Interviewer: The target is a GYD family protein from Bradyrhizobium: MKYVLLGNLSPEWASRQSERIGKAKARLDNLGIKIESIHYTQGYYDFVDVIDAPNAEAVLAFSVWYSTQGLGRIQSMPAFDAKSFETAIKNAAG

The starting antibody Fv, numbered sequentially along each chain, is: VH: EVQLQQSGAELVRPGALVKLSCKASGFTDDDDPIHWVKQRPEQGLEWIGRILRDVSFVIYDPKFQGKASITADTSSNTAYLQLSSLTSEDTAVYYCARSNLDIGSLVMLYWGQGTSVTVSS VL: DIQMTQSPASLSVSVGETVTITCRASENIDDKLAWYQQKQGKSPQLLVYAASNLLDGVPSRFSGSGSGTQYSLKINSLQSEDFGNYYCQHYKSPLVLTFGGGTKLEIK

This is the structural model for those sequences.
């Protein structure tokens, strides 16, 4: 199931970029979460990730862990492809 | 030194339930998952699943959904594999394994000695 | 799921020979591949991870290579302690880890 993550990075990890990435990637692997894309952004959020997770509980576990490790904060949103969205529109129009 | 110590051999009847244990010692972190692997006599290795112990999060190979239940007790550093509704197909050696952060959690660096389960009528 | 096809299933060779064992994945696994050795009656032991990274303490006569869907384990100048079973394992998908069918390496 696809999710979009919007995140803010803790200032404490700014100089430890390699360690932070390694730690987060290992945790995502442990939770069965695959990264599809990573983008660093300019604005309120510091990064936007697209991920594929086994369930919402895995995403919750990652988000809570991320915060408890002092890495930052994450908001997560379930994401749907255009085909799924069009199917939902067609069914509702029905 | 680092060690995964597994419970002793089991002789069980069809339809029964068995619970195998894997105690970790000498490891400096609890974040790395414990994997379980099945090996039938004279056959290859099959990954059953893994548990991330700090949040009790488990991932199973779909083939073992409903057959296997993986749990852990962090106070004793022990992971468990429970097998239900046993048949002759479950006769195998069962290994636990784990890795470390340097190599990556989805690779199996340290292995237990294996537990033989024999299902017979 | 990603399928792993390992070949050959068995190989009979003499000490001092060089062998190559191959694994083919059903899709690109981006070097997320490990190799294991299992001697008779023993637990498996990791040799190689990330396709080509030799684990510390593994003899340098072992090497892993490949990319995409094709991967190989090469053993130069076989020693008597190298006979046993060899398995590849992908870890591209964090949801299902799959071993190859294995290769039995026997003394000729």
């Amino acid at each position: 199931m696809k999710y979009v993550l919007l995140g803010n990075l803790s200032p404490e990890w700014a100089s430890r970029q390699s360690e932070r990435i390694g730690k987060a990637k290992a945790r995502l692997d442990n939770l069965g979460i695959k990264i599809e894309s990573i983008h660093y952004t300019q604005g309120y959020y510091d990064f936007v990730d697209v991920i594929d997770a086994p369930n919402a509980e895995a995403v919750l576990a990652f988000s809570v862990w991320y915060s408890t490790q002092g890495l930052g904060r994450i908001q997560s949103m379930p994401a749907f492809d255009a085909k799924s969205f069009e199917t939902a529109i067609k069914n509702a129009a029905g | 030194e680092v060690q995964l110590q597994q419970s002793g051999a089991e002789l069980v009847r069809p339809g029964a339930l068995v619970k195998l244990s894997c105690k970790a010692s000498g490891f400096t972190d609890d974040d790395d998952p414990i994997h379980w692997v099945k090996q039938r006599p004279e056959q290859g290795l099959e990954w059953i699943g893994r548990i991330l112990r700090d949040v009790s999060f488990v991932i199973y190979d779909p083939k073992f959904q409903g057959k296997a239940s993986i749990t852990a007790d962090t106070s004793s550093n022990t992971a468990y594999l429970q097998l239900s509704s046993l048949t002759s197909e479950d006769t195998a050696v069962y290994y636990c394994a784990r890795s470390n952060l340097d190599i990556g959690s989805l690779v199996m660096l340290y292995w237990g000695q294996g537990t033989s389960v024999t299902v017979s009528s | 799921d990603i399928q792993m096809t390992q070949s050959p299933a068995s190989l009979s060779v003499s000490v001092g020979e060089t062998v190559t064992i191959t694994c083919r994945a059903s899709e690109n696994i981006d070097d997320k591949l490990a190799w294991y050795q299992q001697k008779q009656g023993k637990s498996p032991q990791l040799l190689v991870y990330a396709a080509s990274n030799l684990l510390d303490g593994v003899p340098s006569r072992f090497s892993g290579s490949g990319s995409g869907t094709q991967y190989s384990l090469k053993i130069n100048s076989l020693q008597s302690e190298d006979f046993g079973n060899y398995y590849c394992q992908h870890y591209k998908s964090p949801l299902v880890l799959t071993f190859g069918g294995g290769t039995k390496l026997e003394i000729k």

Designer: Every structure and binding effect here is a model's prediction, not an experimental finding.

Interviewer: The first variant pairs heavy-chain D31E with light-chain K92W. Asp31 makes a backbone hydrogen bond to target Asn30, while Lys92 has no steady contact. Is this predicted to be a better binder?

Designer: Yes, and it becomes the template. Glu31 keeps that bond, while Trp92, in CDR-L3, lies against target Lys34 and adds a backbone hydrogen bond. That new contact may explain the gain, though neither change is isolated.

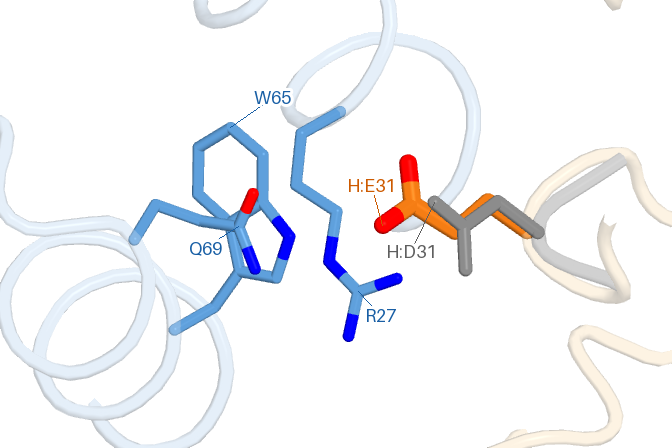
Heavy-chain D31E near target Arg27, Trp65 and Gln69, with the old side chain gray, the new orange and the target blue. Only one of the repeated predictions is pictured each time, with dashes for its possible hydrogen bonds; only those that persist from model to model count as bonds in the text.

Interviewer: Heavy-chain Asp102, in CDR-H3, has no steady target contact. Is predicted binding lost with D102E?

Designer: No, it's preserved, and the template stands. The longer glutamate finds no partner either.

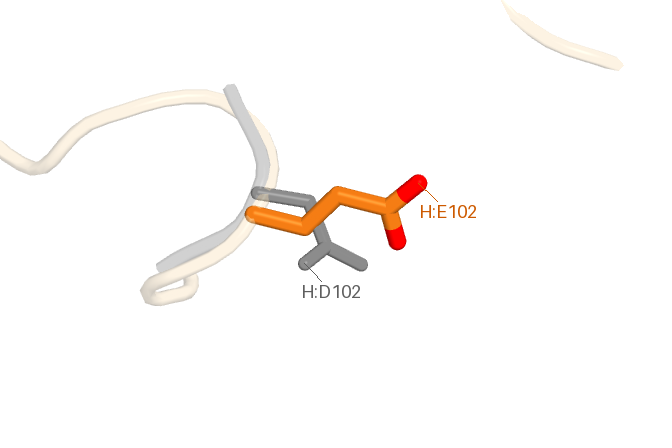
Heavy-chain D102E, with no target residue close enough to draw.

Interviewer: Heavy-chain Arg50, in CDR-H2, hydrogen-bonds to target Asp29's backbone. Is the R50H variant predicted to bind worse?

Designer: Yes, so arginine stays. Histidine touches target Asn30 and bonds to its backbone, but probably lacks the reach for Asp29.

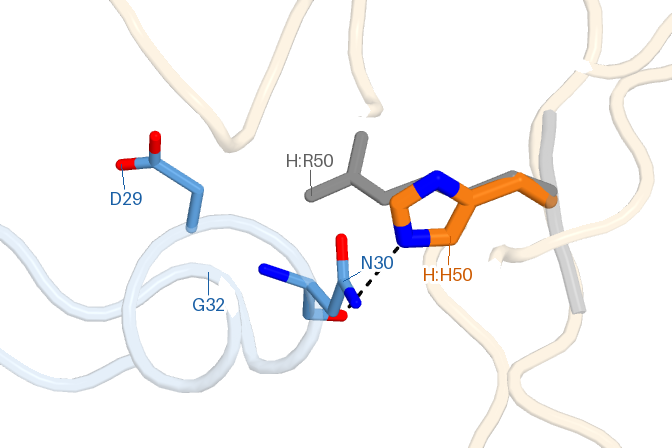
Heavy-chain R50H beside target Asp29, Asn30 and Gly32.

Interviewer: Next come heavy-chain V55I, F57L and S105K. Val55 grazes target Arg27, Phe57 rests on Leu31 and Ala58, and Ser105 hydrogen-bonds to Asn30. Do they improve predicted binding?

Designer: No, it's far worse, and they are dropped. No reliable bound arrangement emerges. Losing the aromatic ring's hydrophobic cover could matter, but the blame can't be divided.

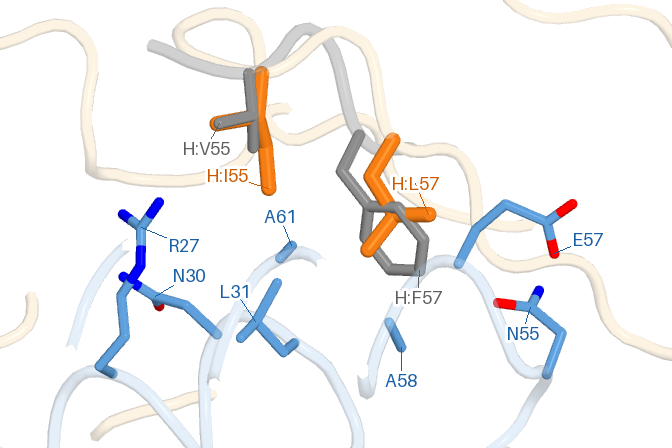
Heavy-chain F57L and V55I near target Arg27, Leu31, Ala58 and Ala61.

Interviewer: Light-chain Leu95 sits against target loop residues Gly32 and Pro54. Is predicted binding lost with L95Q?

Designer: No, it's gained, giving a new template. Glutamine still touches Gly32 and now hydrogen-bonds to its backbone. Glycine leaves the backbone accessible, which likely suits an amide.

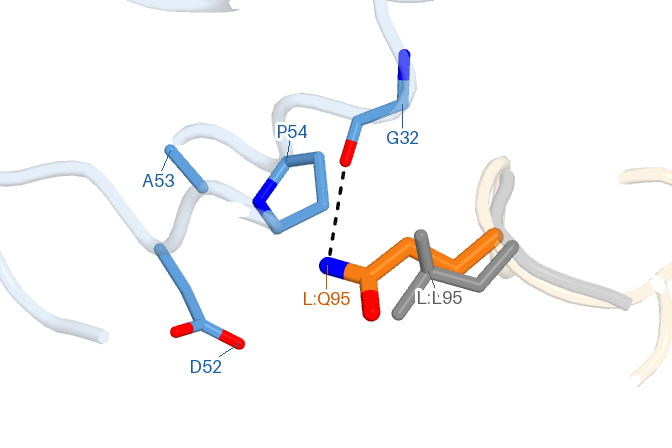
Light-chain L95Q near target Gly32 and Pro54.

Interviewer: Heavy-chain Asp54 forms a salt bridge with target Arg27. Is the D54T variant expected to bind worse?

Designer: Yes, and it is discarded. Neutral threonine only brushes Arg27, and heavy-chain Arg50 loses a bond to target Asn30's backbone. Light-chain Pro94 gains contact with target Ile33, apparently too little to replace the charge pair.

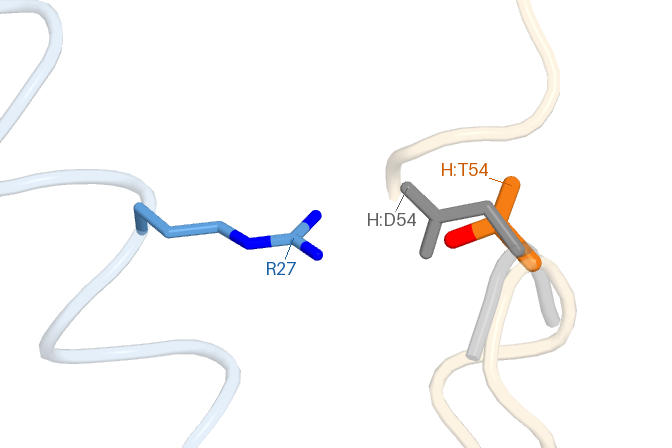
Heavy-chain D54T beside target Arg27.

Interviewer: Take heavy-chain D54E at that salt bridge, with light-chain Q95L at the bond to target Gly32. Do they make a better predicted binder?

Designer: No, a worse one, so neither is kept. Glu54 preserves the bridge, while Leu95 touches target Gly32 and Pro54 without the hydrogen bond. Undoing the earlier gain could explain the decline by itself.

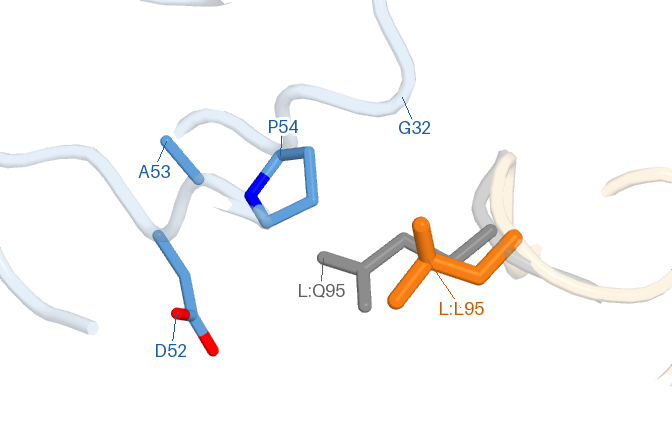
Light-chain Q95L near target Gly32 and Pro54.

Interviewer: Heavy-chain Ser105, in CDR-H3, hydrogen-bonds to target Asn30. Is predicted binding lost with S105H?

Designer: Yes, it declines, and serine remains. Histidine leans on Ala26 and Asn30 in the target helix but gives up the bond, evidently a poor trade for this side chain.

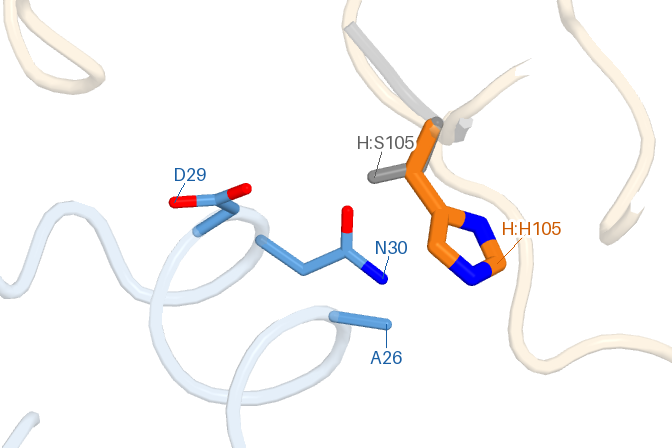
Heavy-chain S105H near target Ala26, Asp29 and Asn30.

Interviewer: In this template, heavy-chain Arg50 bonds to the backbones of target Asp29 and Asn30. Is the R50G variant predicted to bind worse?

Designer: Yes, far worse, and it is rejected. The antibody has no convincing placement. Arginine probably anchors it through backbone carbonyls near the helix's end, which glycine cannot reach.

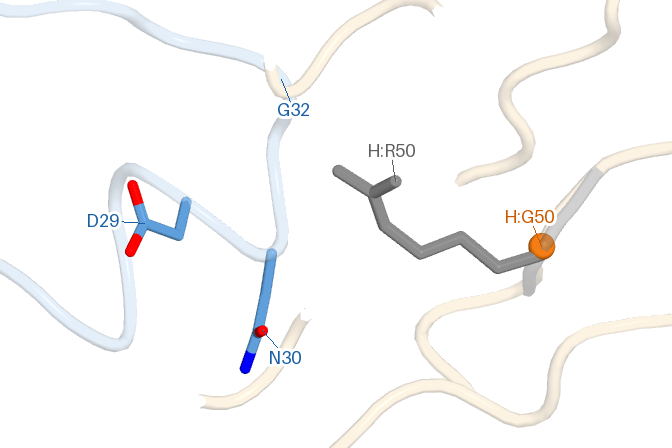
Heavy-chain R50G beside target Asp29, Asn30 and Gly32.

Interviewer: Heavy-chain Leu52, in CDR-H2, nestles against target Arg27, Asn30 and Leu31. Does L52F make a better predicted binder?

Designer: No, a far worse one, so leucine stays. The complex can't be modelled with confidence. Perhaps the rigid ring is too bulky for this spot.

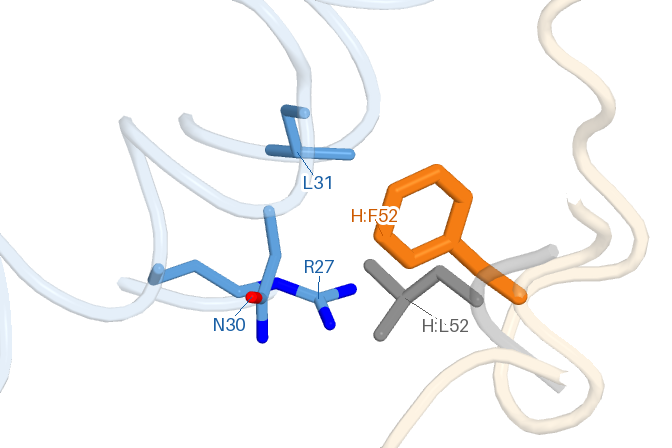
Heavy-chain L52F against target Arg27, Asn30 and Leu31.

Interviewer: Now heavy-chain R50H, I59R and L106Y. Arg50 holds the backbone of target Asp29 and Asn30, Ile59 touches Leu31, and Leu106 touches Asp29. Is predicted binding lost?

Designer: Yes, it falls steeply, and none is kept. No trustworthy binding geometry appears. R50H already hurts alone, and a charge beside hydrophobic Leu31 might compound that, but the other changes aren't isolated.

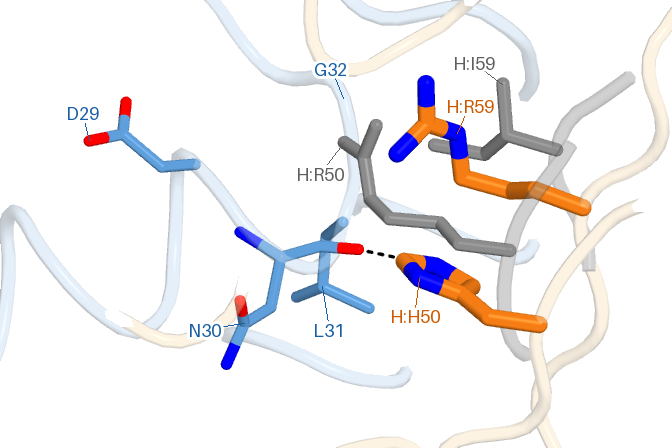
Heavy-chain I59R and R50H near target Asp29, Asn30, Leu31 and Gly32.

Interviewer: Back to heavy-chain Ser105 and its bond to target Asn30. Is the S105Y variant expected to bind worse?

Designer: No, better, and it becomes the template. Tyrosine lies on target Ala26 and Asn30. Its broader ring may fit more snugly, but histidine touches the same residues, so the contacts don't explain the difference.

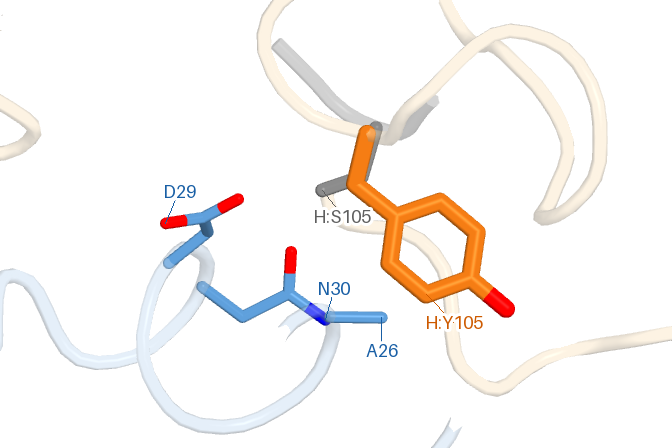
Heavy-chain S105Y near target Ala26, Asp29 and Asn30.

Interviewer: Consider heavy-chain V55I and D102E with light-chain K32E. Val55 skims target Arg27, and the others have no steady contact. Do they improve predicted binding?

Designer: Yes, and all three carry forward. Glu32, in CDR-L1, forms salt bridges with target Lys25 and Lys34. Ile55 lightly touches target Arg27, Leu31 and Ala61, Glu102 remains unpartnered, and heavy-chain Arg50 settles against target Asn30. Replacing a positive charge with a negative one near two lysines is the likeliest cause, though it isn't tested alone.

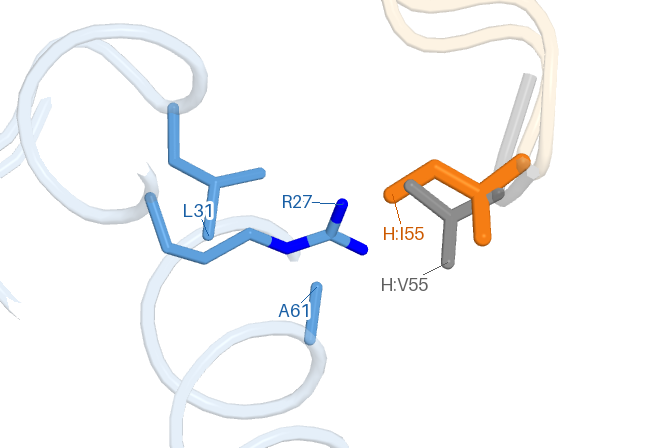
Heavy-chain V55I near target Arg27, Leu31 and Ala61.

Interviewer: Heavy-chain Val58 has no steady contact, while Tyr105 covers target Ala26 and Asn30. Is predicted binding lost with V58T and Y105G?

Designer: No, it's about the same, and the template stands. Thr58 has no partner, and Gly105 hardly reaches Asn30. Heavy-chain Arg50 no longer rests on that residue, and light-chain Glu32 sits near the like-charged target Asp29. The contacts don't explain why binding holds, but the ring seems dispensable here.

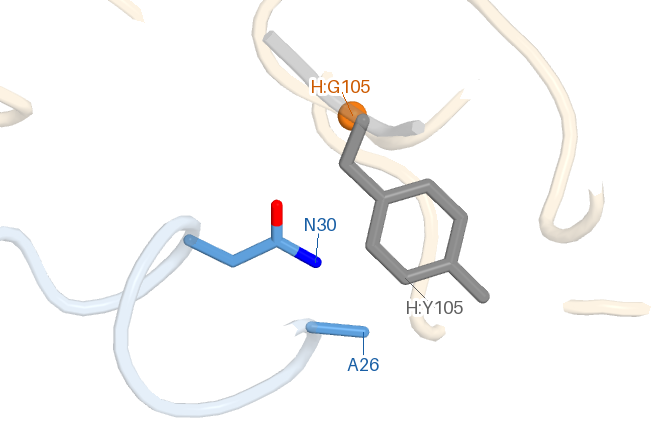
Heavy-chain Y105G near target Ala26 and Asn30.

Interviewer: Heavy-chain Leu52 still meets target Arg27, Asn30 and Leu31. On this template, is the L52F variant predicted to bind worse?

Designer: Yes, far worse, and it is dropped again. Phenylalanine touches the same residues, but heavy-chain Arg50 loses its hold on Asn30, and heavy-chain Glu31 loses a hydrogen bond the template makes to target Trp65. The ring probably pushes neighboring contacts apart.

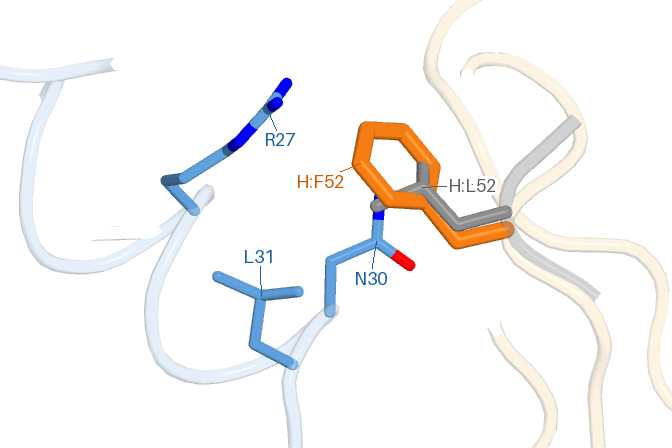
Heavy-chain L52F against target Arg27, Asn30 and Leu31.

Interviewer: Now heavy-chain V58T and Y105G join light-chain S93D. Of the old residues, only Tyr105 has steady contacts, with target Ala26 and Asn30. Is this a better predicted binder?

Designer: No, it's about the same, so the template stays. Thr58 and Asp93 find no partner, and Gly105 just brushes Asn30. Light-chain Glu32 again nears target Asp29, heavy-chain Arg50 stops resting on Asn30, and heavy-chain Glu31 loses its bond to target Trp65. Those losses seem tolerable.

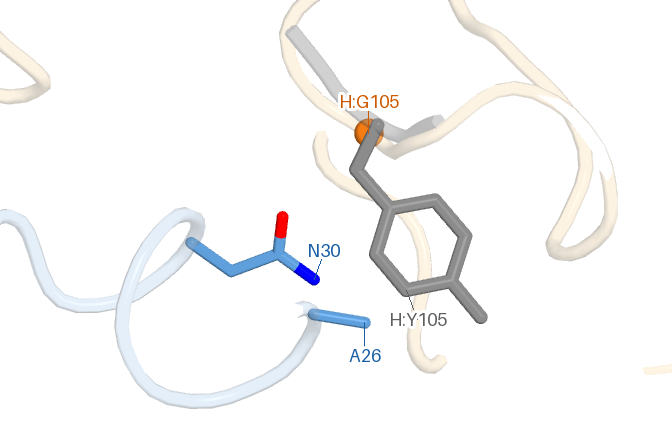
Heavy-chain Y105G near target Ala26 and Asn30.

Interviewer: Heavy-chain Arg53 has no steady contact, and Leu101 grazes target Ala26. Is predicted binding lost with R53I and L101S?

Designer: Yes, it declines, and both are discarded. Neither new residue steadily touches the target. The Glu31 bond and Arg50's packing vanish again, but the previous variant tolerates that, so altered loop shape may be responsible.

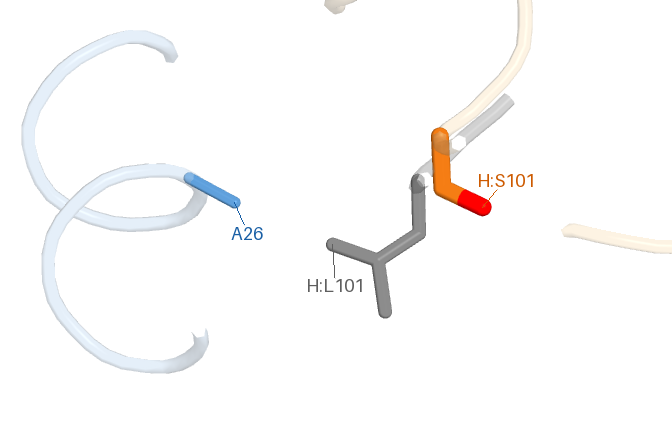
Heavy-chain L101S near target Ala26.

Interviewer: Which design is best overall?

Designer: The one with heavy-chain D31E, V55I, D102E and S105Y and light-chain K32E, K92W and L95Q. It is predicted to bind far better than the start, with moderate confidence in its interface.

Its sequence is: VH: EVQLQQSGAELVRPGALVKLSCKASGFTDDEDPIHWVKQRPEQGLEWIGRILRDISFVIYDPKFQGKASITADTSSNTAYLQLSSLTSEDTAVYYCARSNLEIGYLVMLYWGQGTSVTVSS VL: DIQMTQSPASLSVSVGETVTITCRASENIDDELAWYQQKQGKSPQLLVYAASNLLDGVPSRFSGSGSGTQYSLKINSLQSEDFGNYYCQHYWSPQVLTFGGGTKLEIK

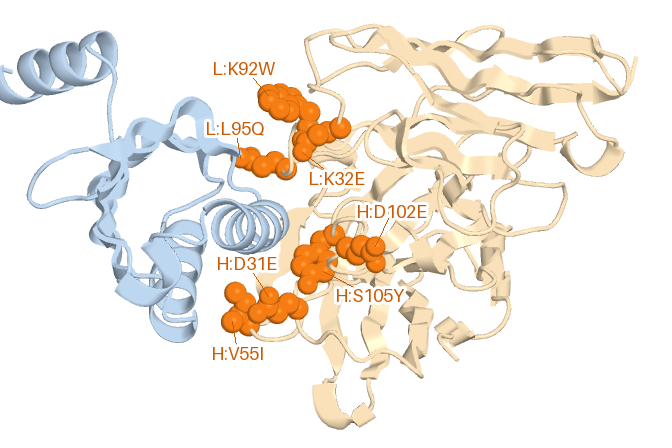
The final complex, with the target pale blue, the binder pale orange and changed side chains as orange spheres.

Interviewer: What does this target want from a binder?

Designer: The predictions favor a grip on the target's helix end and loop, from Ala26 to Lys34. On the heavy chain, that means arginine at 50 for backbone hydrogen bonds, leucine at 52 for a close fit, and an acid at 54 facing target Arg27. Hydrophobic Phe57 and Ile59 cover target Leu31, though neither is tested alone. Position 105 favors tyrosine over serine or histidine, yet tolerates glycine alongside V58T.

On the light chain, they favor glutamine at 95 for target Gly32's backbone and, on evidence from combined changes, tryptophan at 92 against target Lys34 and glutamate at 32 for target Lys25 and Lys34. They argue against shortening heavy-chain Arg50, putting phenylalanine in place of Leu52 or removing Asp54's charge.